# Substitutions in a minibinder against a Streptococcus GNAT-family acetyltransferase

The target was a GNAT-family acetyltransferase from Streptococcus.

Target sequence: MTREREPYPLEERTDLTVLEASTAHIEVIADFQMKAFKESKEQALHYAKGALEDENGKLYTVMRGDTVLSSCTVDFSTDYNYFYGFAVVEDCRGQGIGTYFMKRLVNQLIAENEKAFQIAVESANIAAKHLYEKLGFKEQTQVFYVKTLT

Starting binder sequence: NSEEEVEEFVEELERRMEEFMAGVSKKDTFADARDRLDKVVEEMRKELREEYEKGVFSEEQAEFLEEVIPQLKQMYMDKLYAFFRQ

The two are predicted to dock like this:
């Protein structure tokens, strides 16, 4: 799904801190990701460390105090800021953490580079698709010849 | 320089991408897999250039195949994003 570079109107939430993860954050982020993605601690640590070591990527988190509330990885190796590994908190619980985090991060990245935005979502994940559509992401409807030849 | 040769070349590119994807595991990081994908893409471009220099493809066919390769790369980049944080 793809989004243009239009910034969001956004009120800062003083109880929340959006930051780029460092080695000091790996343990607490891995604990969150272990639960969010239902994987072992070792696997979550491996992925978090790999994201920090990637020269063309960054791992981001939103925290309340010392508590990790969400995380997301951005790949910068293409023509897009490409989001992956985004754990989405549903707005129906009244918290809006995932929405705030995505908006805050997009606004920050608009200031840092000239790239538009993409996010990966599986076709079966209807809840995530609705959230991303509400955030202004659109599915790419262009089908290239490769699919018509297979 | 037949349509069959274009179709066979595309099928070979797709087969190589599937072979690449089958070799991706959770022991990799996203960056490791992305770097290997980039190498596969560069090999595909080299082979297209070589086949064109041999006269296998017309200029129009080679231009078409030059557009196939980045589309396949993007399709498989999307699979990597999903695999490593699904």
């Amino acid at each position: 799904m793809t989004r243009e570079r239009e910034p969001y109107p956004l009120e800062e939430r003083t109880d929340l801190t959006v930051l780029e993860a460092s080695t000091a954050h790996i343990e607490v982020i891995a604990d969150f990701q272990m639960k969010a993605f239902k994987e072992s601690k070792e696997q979550a640590l491996h992925y978090a460390k790999g994201a920090l070591e990637d020269e063309n990527g960054k791992l981001y988190t939103v925290m309340r105090g010392d508590t990790v509330l969400s995380s997301c990885t951005v790949d910068f190796s293409t023509d897009y800021n490409y989001f992956y590994g985004f754990a989405v908190v549903e707005d129906c619980r009244g918290q809006g953490i995932g929405t705030y985090f995505m908006k805050r991060l997009v606004n920050q990245l608009i200031a840092e580079n000239e790239k538009a935005f993409q996010i990966a979502v599986e076709s079966a994940n209807i809840a995530a698709k609705h959230l991303y559509e509400k955030l202004g992401f659109k599915e790419q409807t262009q089908v290239f010849y490769v699919k018509t030849l297979t | 320089n037949s349509e069959e040769e274009v179709e066979e070349f595309v099928e070979e590119l797709e087969r190589r991408m599937e072979e690449f994807m089958a070799g991706v595991s959770k022991k990799d990081t996203f960056a490791d897999a992305r770097d290997r994908l980039d190498k596969v893409v560069e090999e595909m471009r080299k082979e297209l250039r070589e086949e064109y220099e041999k006269g296998v493809f017309s200029e129009e066919q080679a231009e078409f195949l030059e557009e196939v390769i980045p589309q396949l790369k993007q399709m498989y980049m999307d699979k990597l994003y999903a695999f490593f944080r699904q």

All structures and binding effects described here were computed rather than measured.

## Design 1: E14->A/R85->L

Carrying E14->A/R85->L, the binder was predicted to attach less firmly than the starting design, which remained the incumbent. Binder R85, just beyond the third helix, had formed a salt bridge with target E39, hydrogen-bonded to Q33 and lain against F37, Y47, Y84 and G85. Binder E14 had rested on target V146. The variant could not be placed reliably on the target. Leucine supplies neither arginine's charge nor its hydrogen bonds, a plausible cost, although the E14 substitution may have contributed.

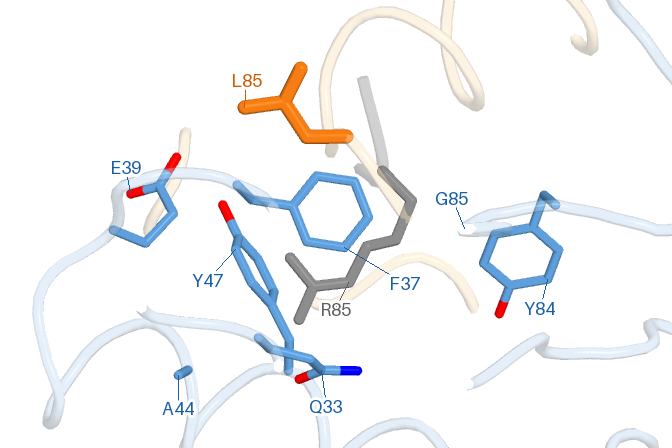
Binder R85->L near target Q33, F37, E39 and Y47, with the old side chain gray, the new one orange and target residues blue. These views use one predicted model apiece and draw its polar contacts as dashes; the description keeps to bonds found in a majority of the models.

## Design 2: V10->Q/F64->M

With V10->Q/F64->M introduced, predicted affinity held roughly steady, and the incumbent stayed. Binder V10 had packed against target L149, whereas glutamine only grazed Y145 and V146. Binder position 64 exchanged target Y145 for V146, suggesting that a flexible nonpolar side chain could stand in for the ring. Elsewhere, binder K26 lost its backbone hydrogen bond to target Q43, and binder F84 its packing on target Y47.

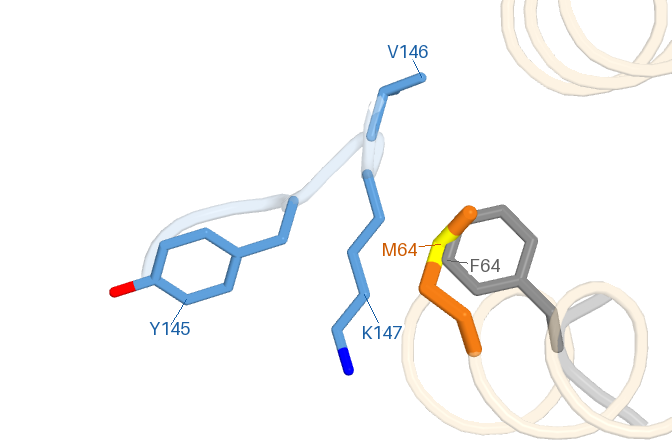
Binder F64->M beside target Y145, V146 and K147.

## Design 3: Q71->K/L72->M

Q71->K/L72->M left the modelled binder about as potent as the incumbent and was not kept. In the binder's third helix, position 71 shifted from target F144 to Y145, while position 72 left V146 without finding a steady partner. The binder's K26 and F84 contacts dropped out again. This stretch of the interface apparently tolerated some rearrangement.

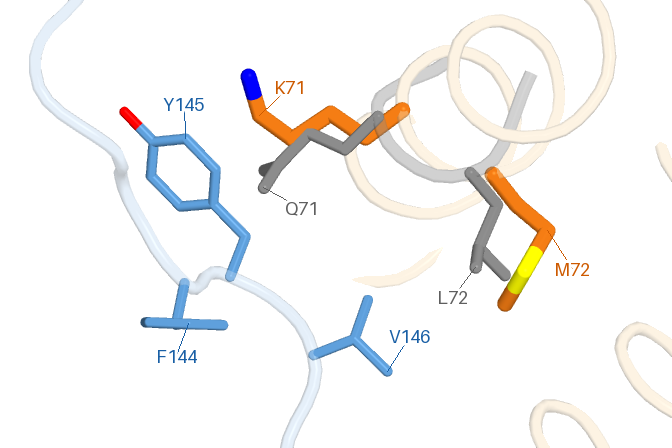
Binder Q71->K/L72->M beside target F144, Y145 and V146.

## Design 4: D28->I/Y81->R/F84->Y

D28->I/Y81->R/F84->Y greatly weakened predicted binding and was discarded. Binder Y81 had hydrogen-bonded to target D75 while packing against D75, Y82 and Y84. Binder D28 had made a backbone hydrogen bond to target H46, and binder F84 had leaned on target Y47. No dependable complex emerged. Arginine could in principle pair with an aspartate, but may have fitted the aromatic surroundings poorly; the three effects could not be separated.

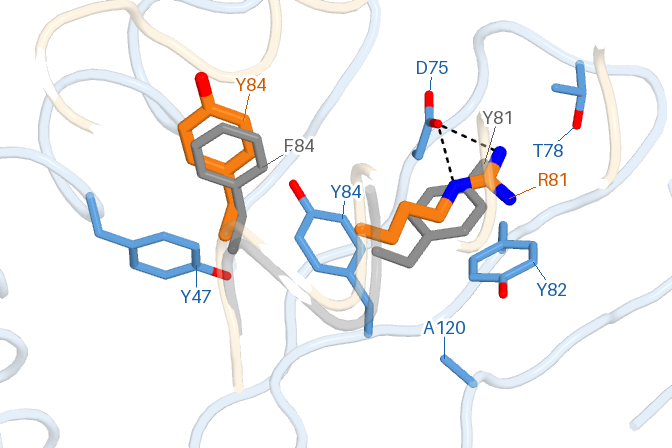
Binder Y81->R/F84->Y among target Y47, D75, Y82 and Y84.

## Design 5: K27->R/A31->V

Carrying K27->R/A31->V, the binder was expected to attach far less firmly, so the incumbent stood. Binder K27, in a loop, had made a backbone hydrogen bond to target H46, and binder A31, in the second helix, had sat against target D54. The variant's placement was uncertain. Valine is bulkier than alanine and less suited to a helix, which may have mattered, but it was not tested alone.

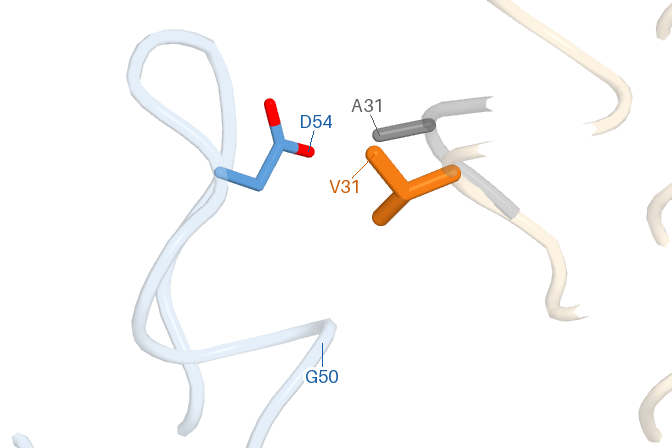
Binder A31->V next to target G50 and D54.

## Design 6: V68->I/R85->I

With V68->I/R85->I introduced, computed affinity fell, and neither substitution was retained. Binder V68 had packed on target Y145, and the variant gave no trustworthy contacts for comparison. Isoleucine added just one carbon at position 68, but at 85 it removed the group that engaged target Q33 and E39, making that the likelier liability.

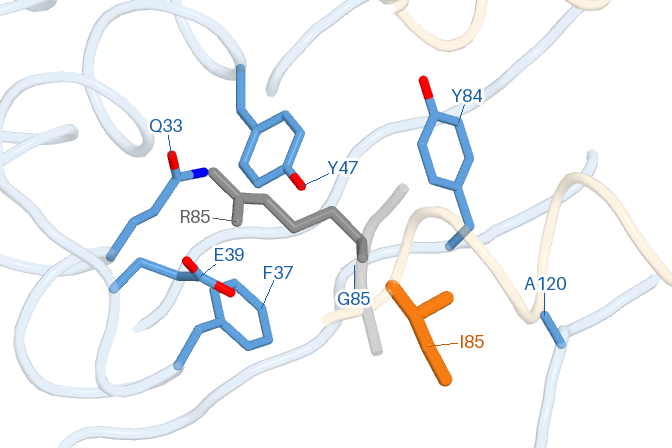
Binder R85->I among target Q33, F37, E39 and Y47.

## Design 7: D78->E/Y81->F

D78->E/Y81->F rendered the binder much less potent in the prediction, leaving the incumbent in place. Binder D78 had hydrogen-bonded to target Y82, and binder Y81 to target D75. The variant had no convincing binding arrangement. Glutamate preserves the charge with a longer reach, whereas phenylalanine preserves the ring but lacks the hydroxyl. Losing that hydrogen-bond donor was a reasonable explanation, though the pair could not establish it.

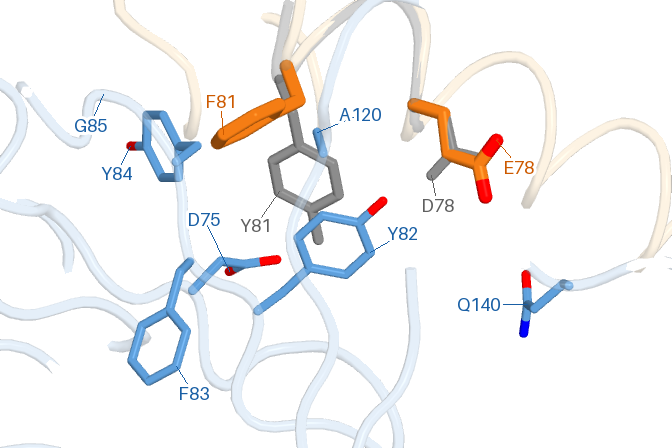
Binder D78->E/Y81->F, laid onto the earlier design's pose, near target D75, Y82 and Y84.

## Design 8: E14->K/Y81->R/R85->M

E14->K/Y81->R/R85->M sharply weakened modelled binding and was dropped. It reversed a binder charge beside target V146, replaced the tyrosine bonded to target D75 and removed the arginine paired with target E39. No reliable complex was obtained. Disturbing two well-connected positions together probably cost both polar bonds and packing.

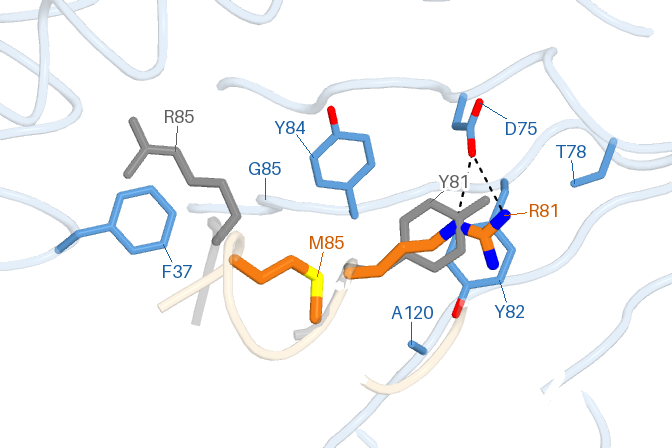
Binder Y81->R/R85->M near target F37, D75, Y82 and Y84.

## Design 9: V10->I/F30->M

Carrying V10->I/F30->M, the binder was predicted to attach more firmly, and it became the incumbent. Binder I10 had no steady partner where valine had met target L149. Binder M30 only brushed target D75 and Y84, against which phenylalanine had packed, and binder F84 loosened from target Y47. These thinner contacts did not explain the gain. Flexible methionine might have eased crowding, but that remained conjecture.

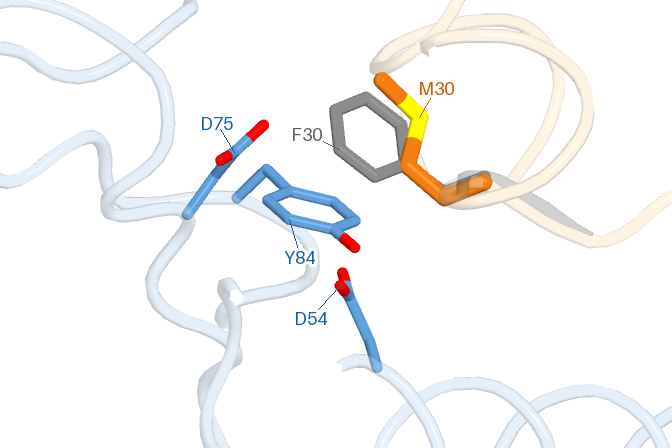
Binder F30->M beside target D54, D75 and Y84.

## Design 10: A31->M/E60->Q/F84->H

With A31->M/E60->Q/F84->H added to the new incumbent, predicted affinity fell, and all three were set aside. Binder M31 still packed on target D54, position 60 lost its faint contact with target L149, and H84 settled against target Y47 and Y84.

The surroundings shifted too. Binder K26 gained a backbone hydrogen bond to target Y47, while binder T29 and M30 gained packing on target H46 and Y84, respectively. However, binder D28 lost its backbone bond to H46, and binder R85 its packing on target Y84. The larger residue at 31 may have displaced the neighbouring loop, though no single cause was isolated.

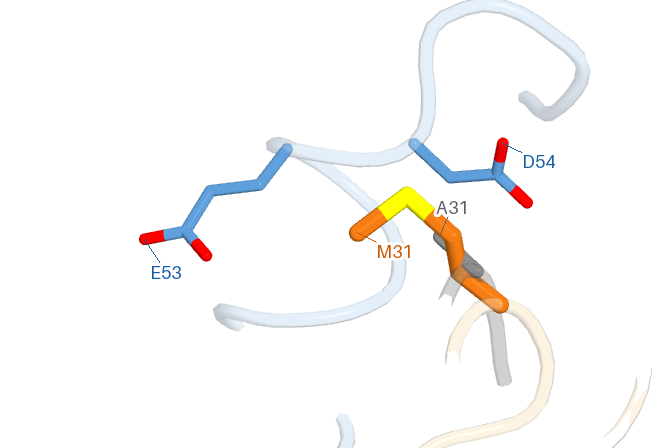
Binder A31->M beside target E53 and D54.

## Design 11: I10->V/R34->Y

I10->V/R34->Y made the binder far less potent by computation and was not adopted. Binder R34 had formed salt bridges with target D54 and D75 and a hydrogen bond with S77. The variant could not be positioned with confidence. Since valine merely restored the starting residue at 10, suspicion fell mainly on tyrosine, which cannot balance the charge of those aspartates.

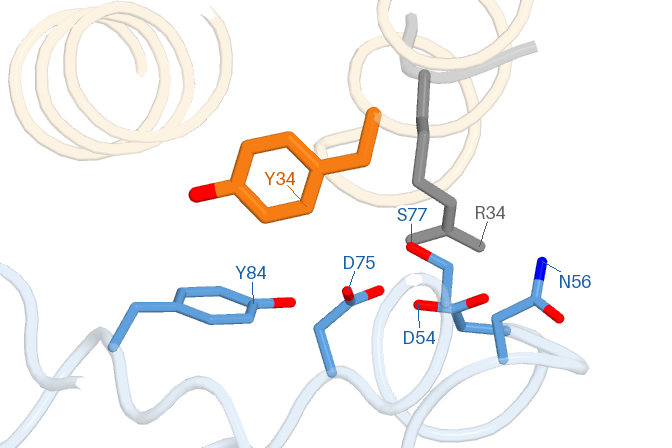
Binder R34->Y among target D54, D75 and S77.

## Design 12: E7->P/R85->H

E7->P/R85->H severely weakened expected binding, and the incumbent was unchanged. Binder E7 had formed a salt bridge with target K147; proline removes that charge and can distort a helix. At binder position 85, the shorter, mostly neutral histidine was unlikely to reproduce the bridge to target E39. Either could have hurt, and no credible complex was available to distinguish them.

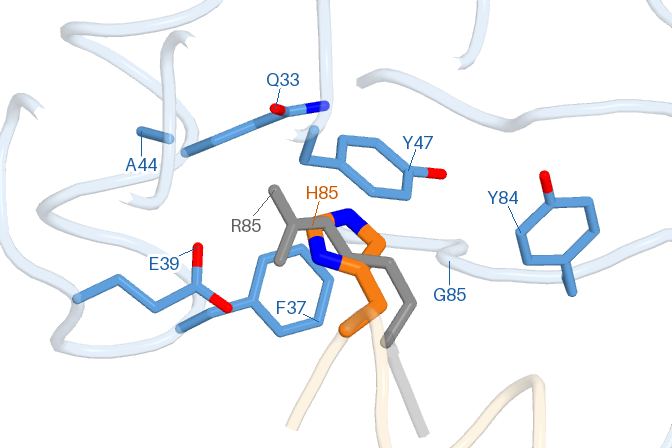
Binder R85->H near target Q33, F37, E39 and Y47.

## Design 13: Q74->Y/R85->M

Carrying Q74->Y/R85->M, the binder was modelled as attaching much less firmly, and the pair was rejected. Binder Q74 had only skimmed target Y82 and Q118, and the new contacts were unresolved. Methionine offers a long, flexible chain without arginine's charged tip, so the result again suggested that the site around target E39 needed more than nonpolar packing. Added bulk at 74 could also have interfered.

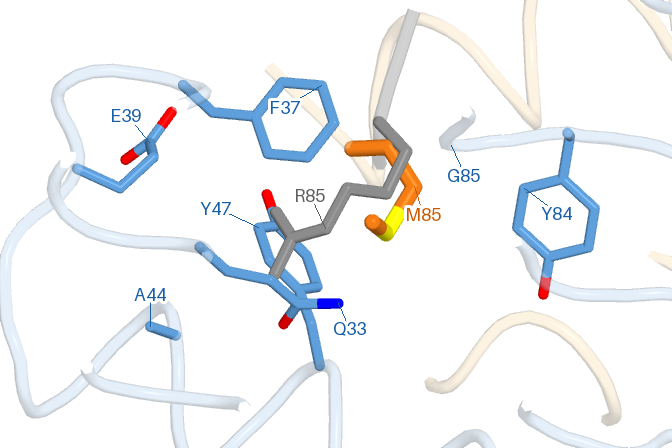
Binder R85->M near target Q33, F37, E39 and Y47.

## Design 14: M30->H/M75->I

With M30->H/M75->I introduced, computed affinity fell steeply, and the incumbent remained. Binder H30 packed against target Y84 and hydrogen-bonded to it, while binder position 75 lost its packing on target F144. Binder E14 gained a hydrogen bond to target Y145, and binder F84 regained packing on Y47. The contacts did not account for so large a decline. One possibility was that burying polar histidine cost more than its bond repaid.

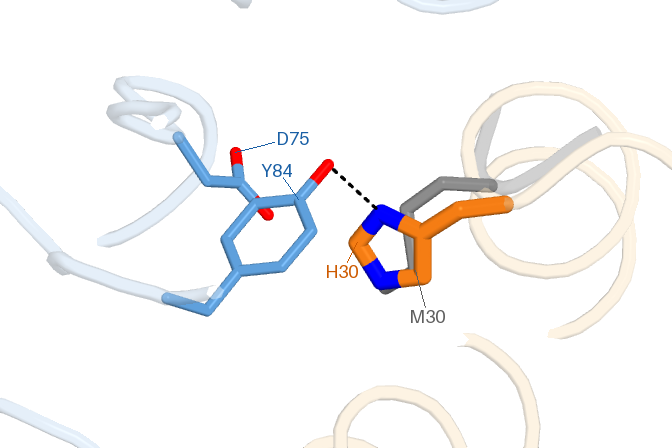
Binder M30->H beside target D75 and Y84.

## Design 15: I10->W/E60->L/Q86->R

I10->W/E60->L/Q86->R lowered the binder's predicted potency and was not carried forward. Binder W10 reached target V146 and K147, where isoleucine had made no lasting contact. Binder position 60 lost its light touch on target L149, and R86, like glutamine before it, hardly engaged target F37 and E122. The extra aromatic packing brought no net benefit, and the source of the loss was unclear.

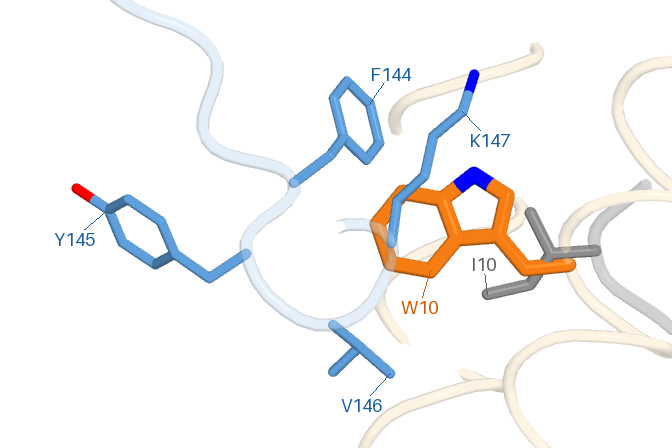
Binder I10->W near target V146 and K147.

## Design 16: A82->L/Q86->S

A82->L/Q86->S improved predicted binding, and both joined I10 and M30 in a new incumbent. Binder A82 had scarcely reached target E122, whereas leucine packed along A120, V121 and E122. Binder S86 replaced glutamine's glancing contacts with packing and a hydrogen bond to target E122. Binder E14 also gained packing and a hydrogen bond with target Y145. Leucine plausibly filled unused space while serine presented a compact polar partner, though their shares of the gain were unknown.

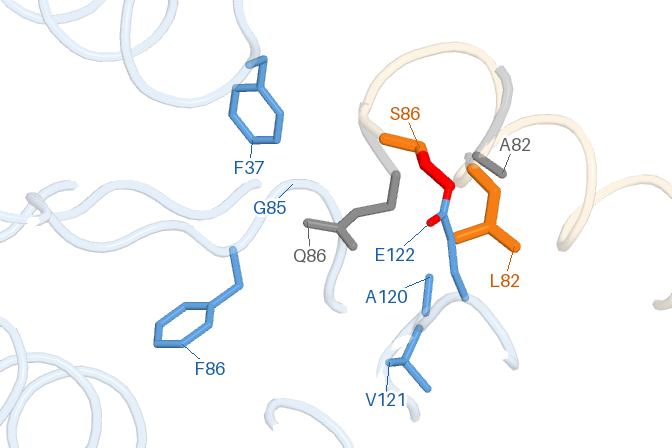
Binder A82->L/Q86->S beside target A120, V121 and E122.

## Design 17: M17->A/M75->K/D78->E

Carrying M17->A/M75->K/D78->E, the binder was expected to attach more firmly, and it took over as incumbent. Binder E78 preserved the hydrogen bond to target Y82, position 17 had no stable target contact before or after, and K75 gave up methionine's packing on target F144. Binder E14 lost its contacts with target Y145, and binder T29 its packing on G50.

The contacts left the gain unexplained, but the result helped with earlier ones. Glutamate was acceptable at 78 here, pointing toward Y81->F in design 7. Position 75 could also do without target F144, making that lost contact a weak explanation for design 14.

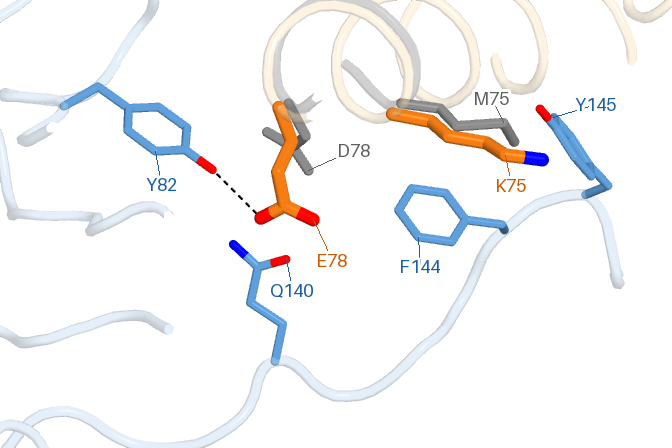
Binder M75->K/D78->E near target Y82, Q140 and F144.

## Design 18: M30->S/M77->E/E78->G

With M30->S/M77->E/E78->G introduced, predicted affinity dropped sharply, and the incumbent was kept. Binder M30 had lightly touched target D75 and Y84, and binder M77 had grazed target D75, S77 and T78. The variant found no reliable placement. Glycine removed the side chain bonded to target Y82 and may have loosened the helix, while glutamate at 77 may have repelled target D75. Serine also reduced the nonpolar surface at 30.

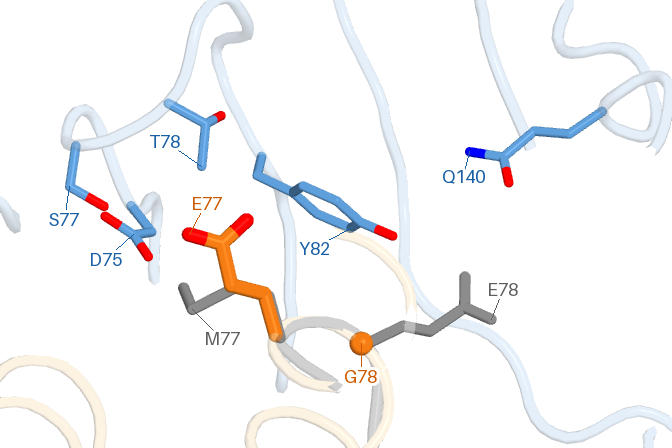
Binder M77->E/E78->G, laid onto the earlier design's pose, near target D75, S77, T78 and Y82.

## The final design

Design 17 was the best overall, with far better predicted binding than the start. It carried V10->I/M17->A/F30->M/M75->K/D78->E/A82->L/Q86->S.

Final binder sequence: NSEEEVEEFIEELERRAEEFMAGVSKKDTMADARDRLDKVVEEMRKELREEYEKGVFSEEQAEFLEEVIPQLKQKYMEKLYLFFRS

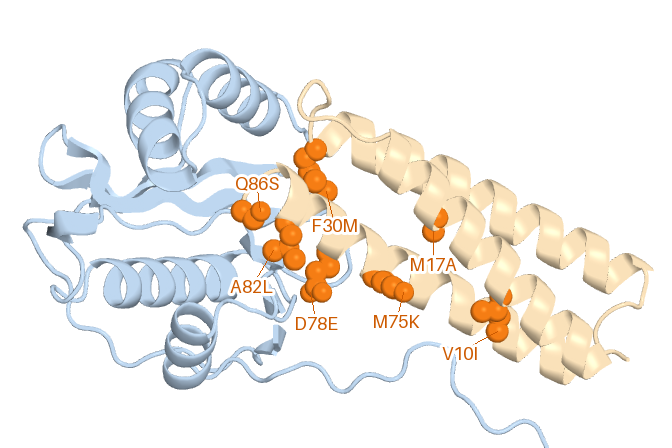
The whole final complex, with the target pale blue, the binder pale orange and side chains that differ from the start as orange spheres.

## What the target wanted from a binder

The predictions favored arginine at binder position 34, facing target D54 and D75, and at 85, facing target E39, Q33 and nearby aromatic rings. They also favored tyrosine at binder position 81, combining ring packing with a hydrogen bond to target D75, and an acidic residue at 78 to bond with target Y82. Binder L82 and S86 together suited the target's A120 to E122 stretch.

Around these, the favored design kept backbone hydrogen bonds from binder residues 26 to 28 to target Q43 and H46, a small alanine at 31, and methionine at 30, introduced with isoleucine at 10. Binder F64, V68, Q71 and L72 supplied largely nonpolar packing along target F144 to L149, where some variation was tolerated.

The predictions disfavored designs that replaced binder R34, Y81 or R85, enlarged A31, made position 30 polar, or put proline at 7 or glycine at 78. Because substitutions always came in groups, each preference remained an inference, and added contacts alone were a poor guide to predicted affinity.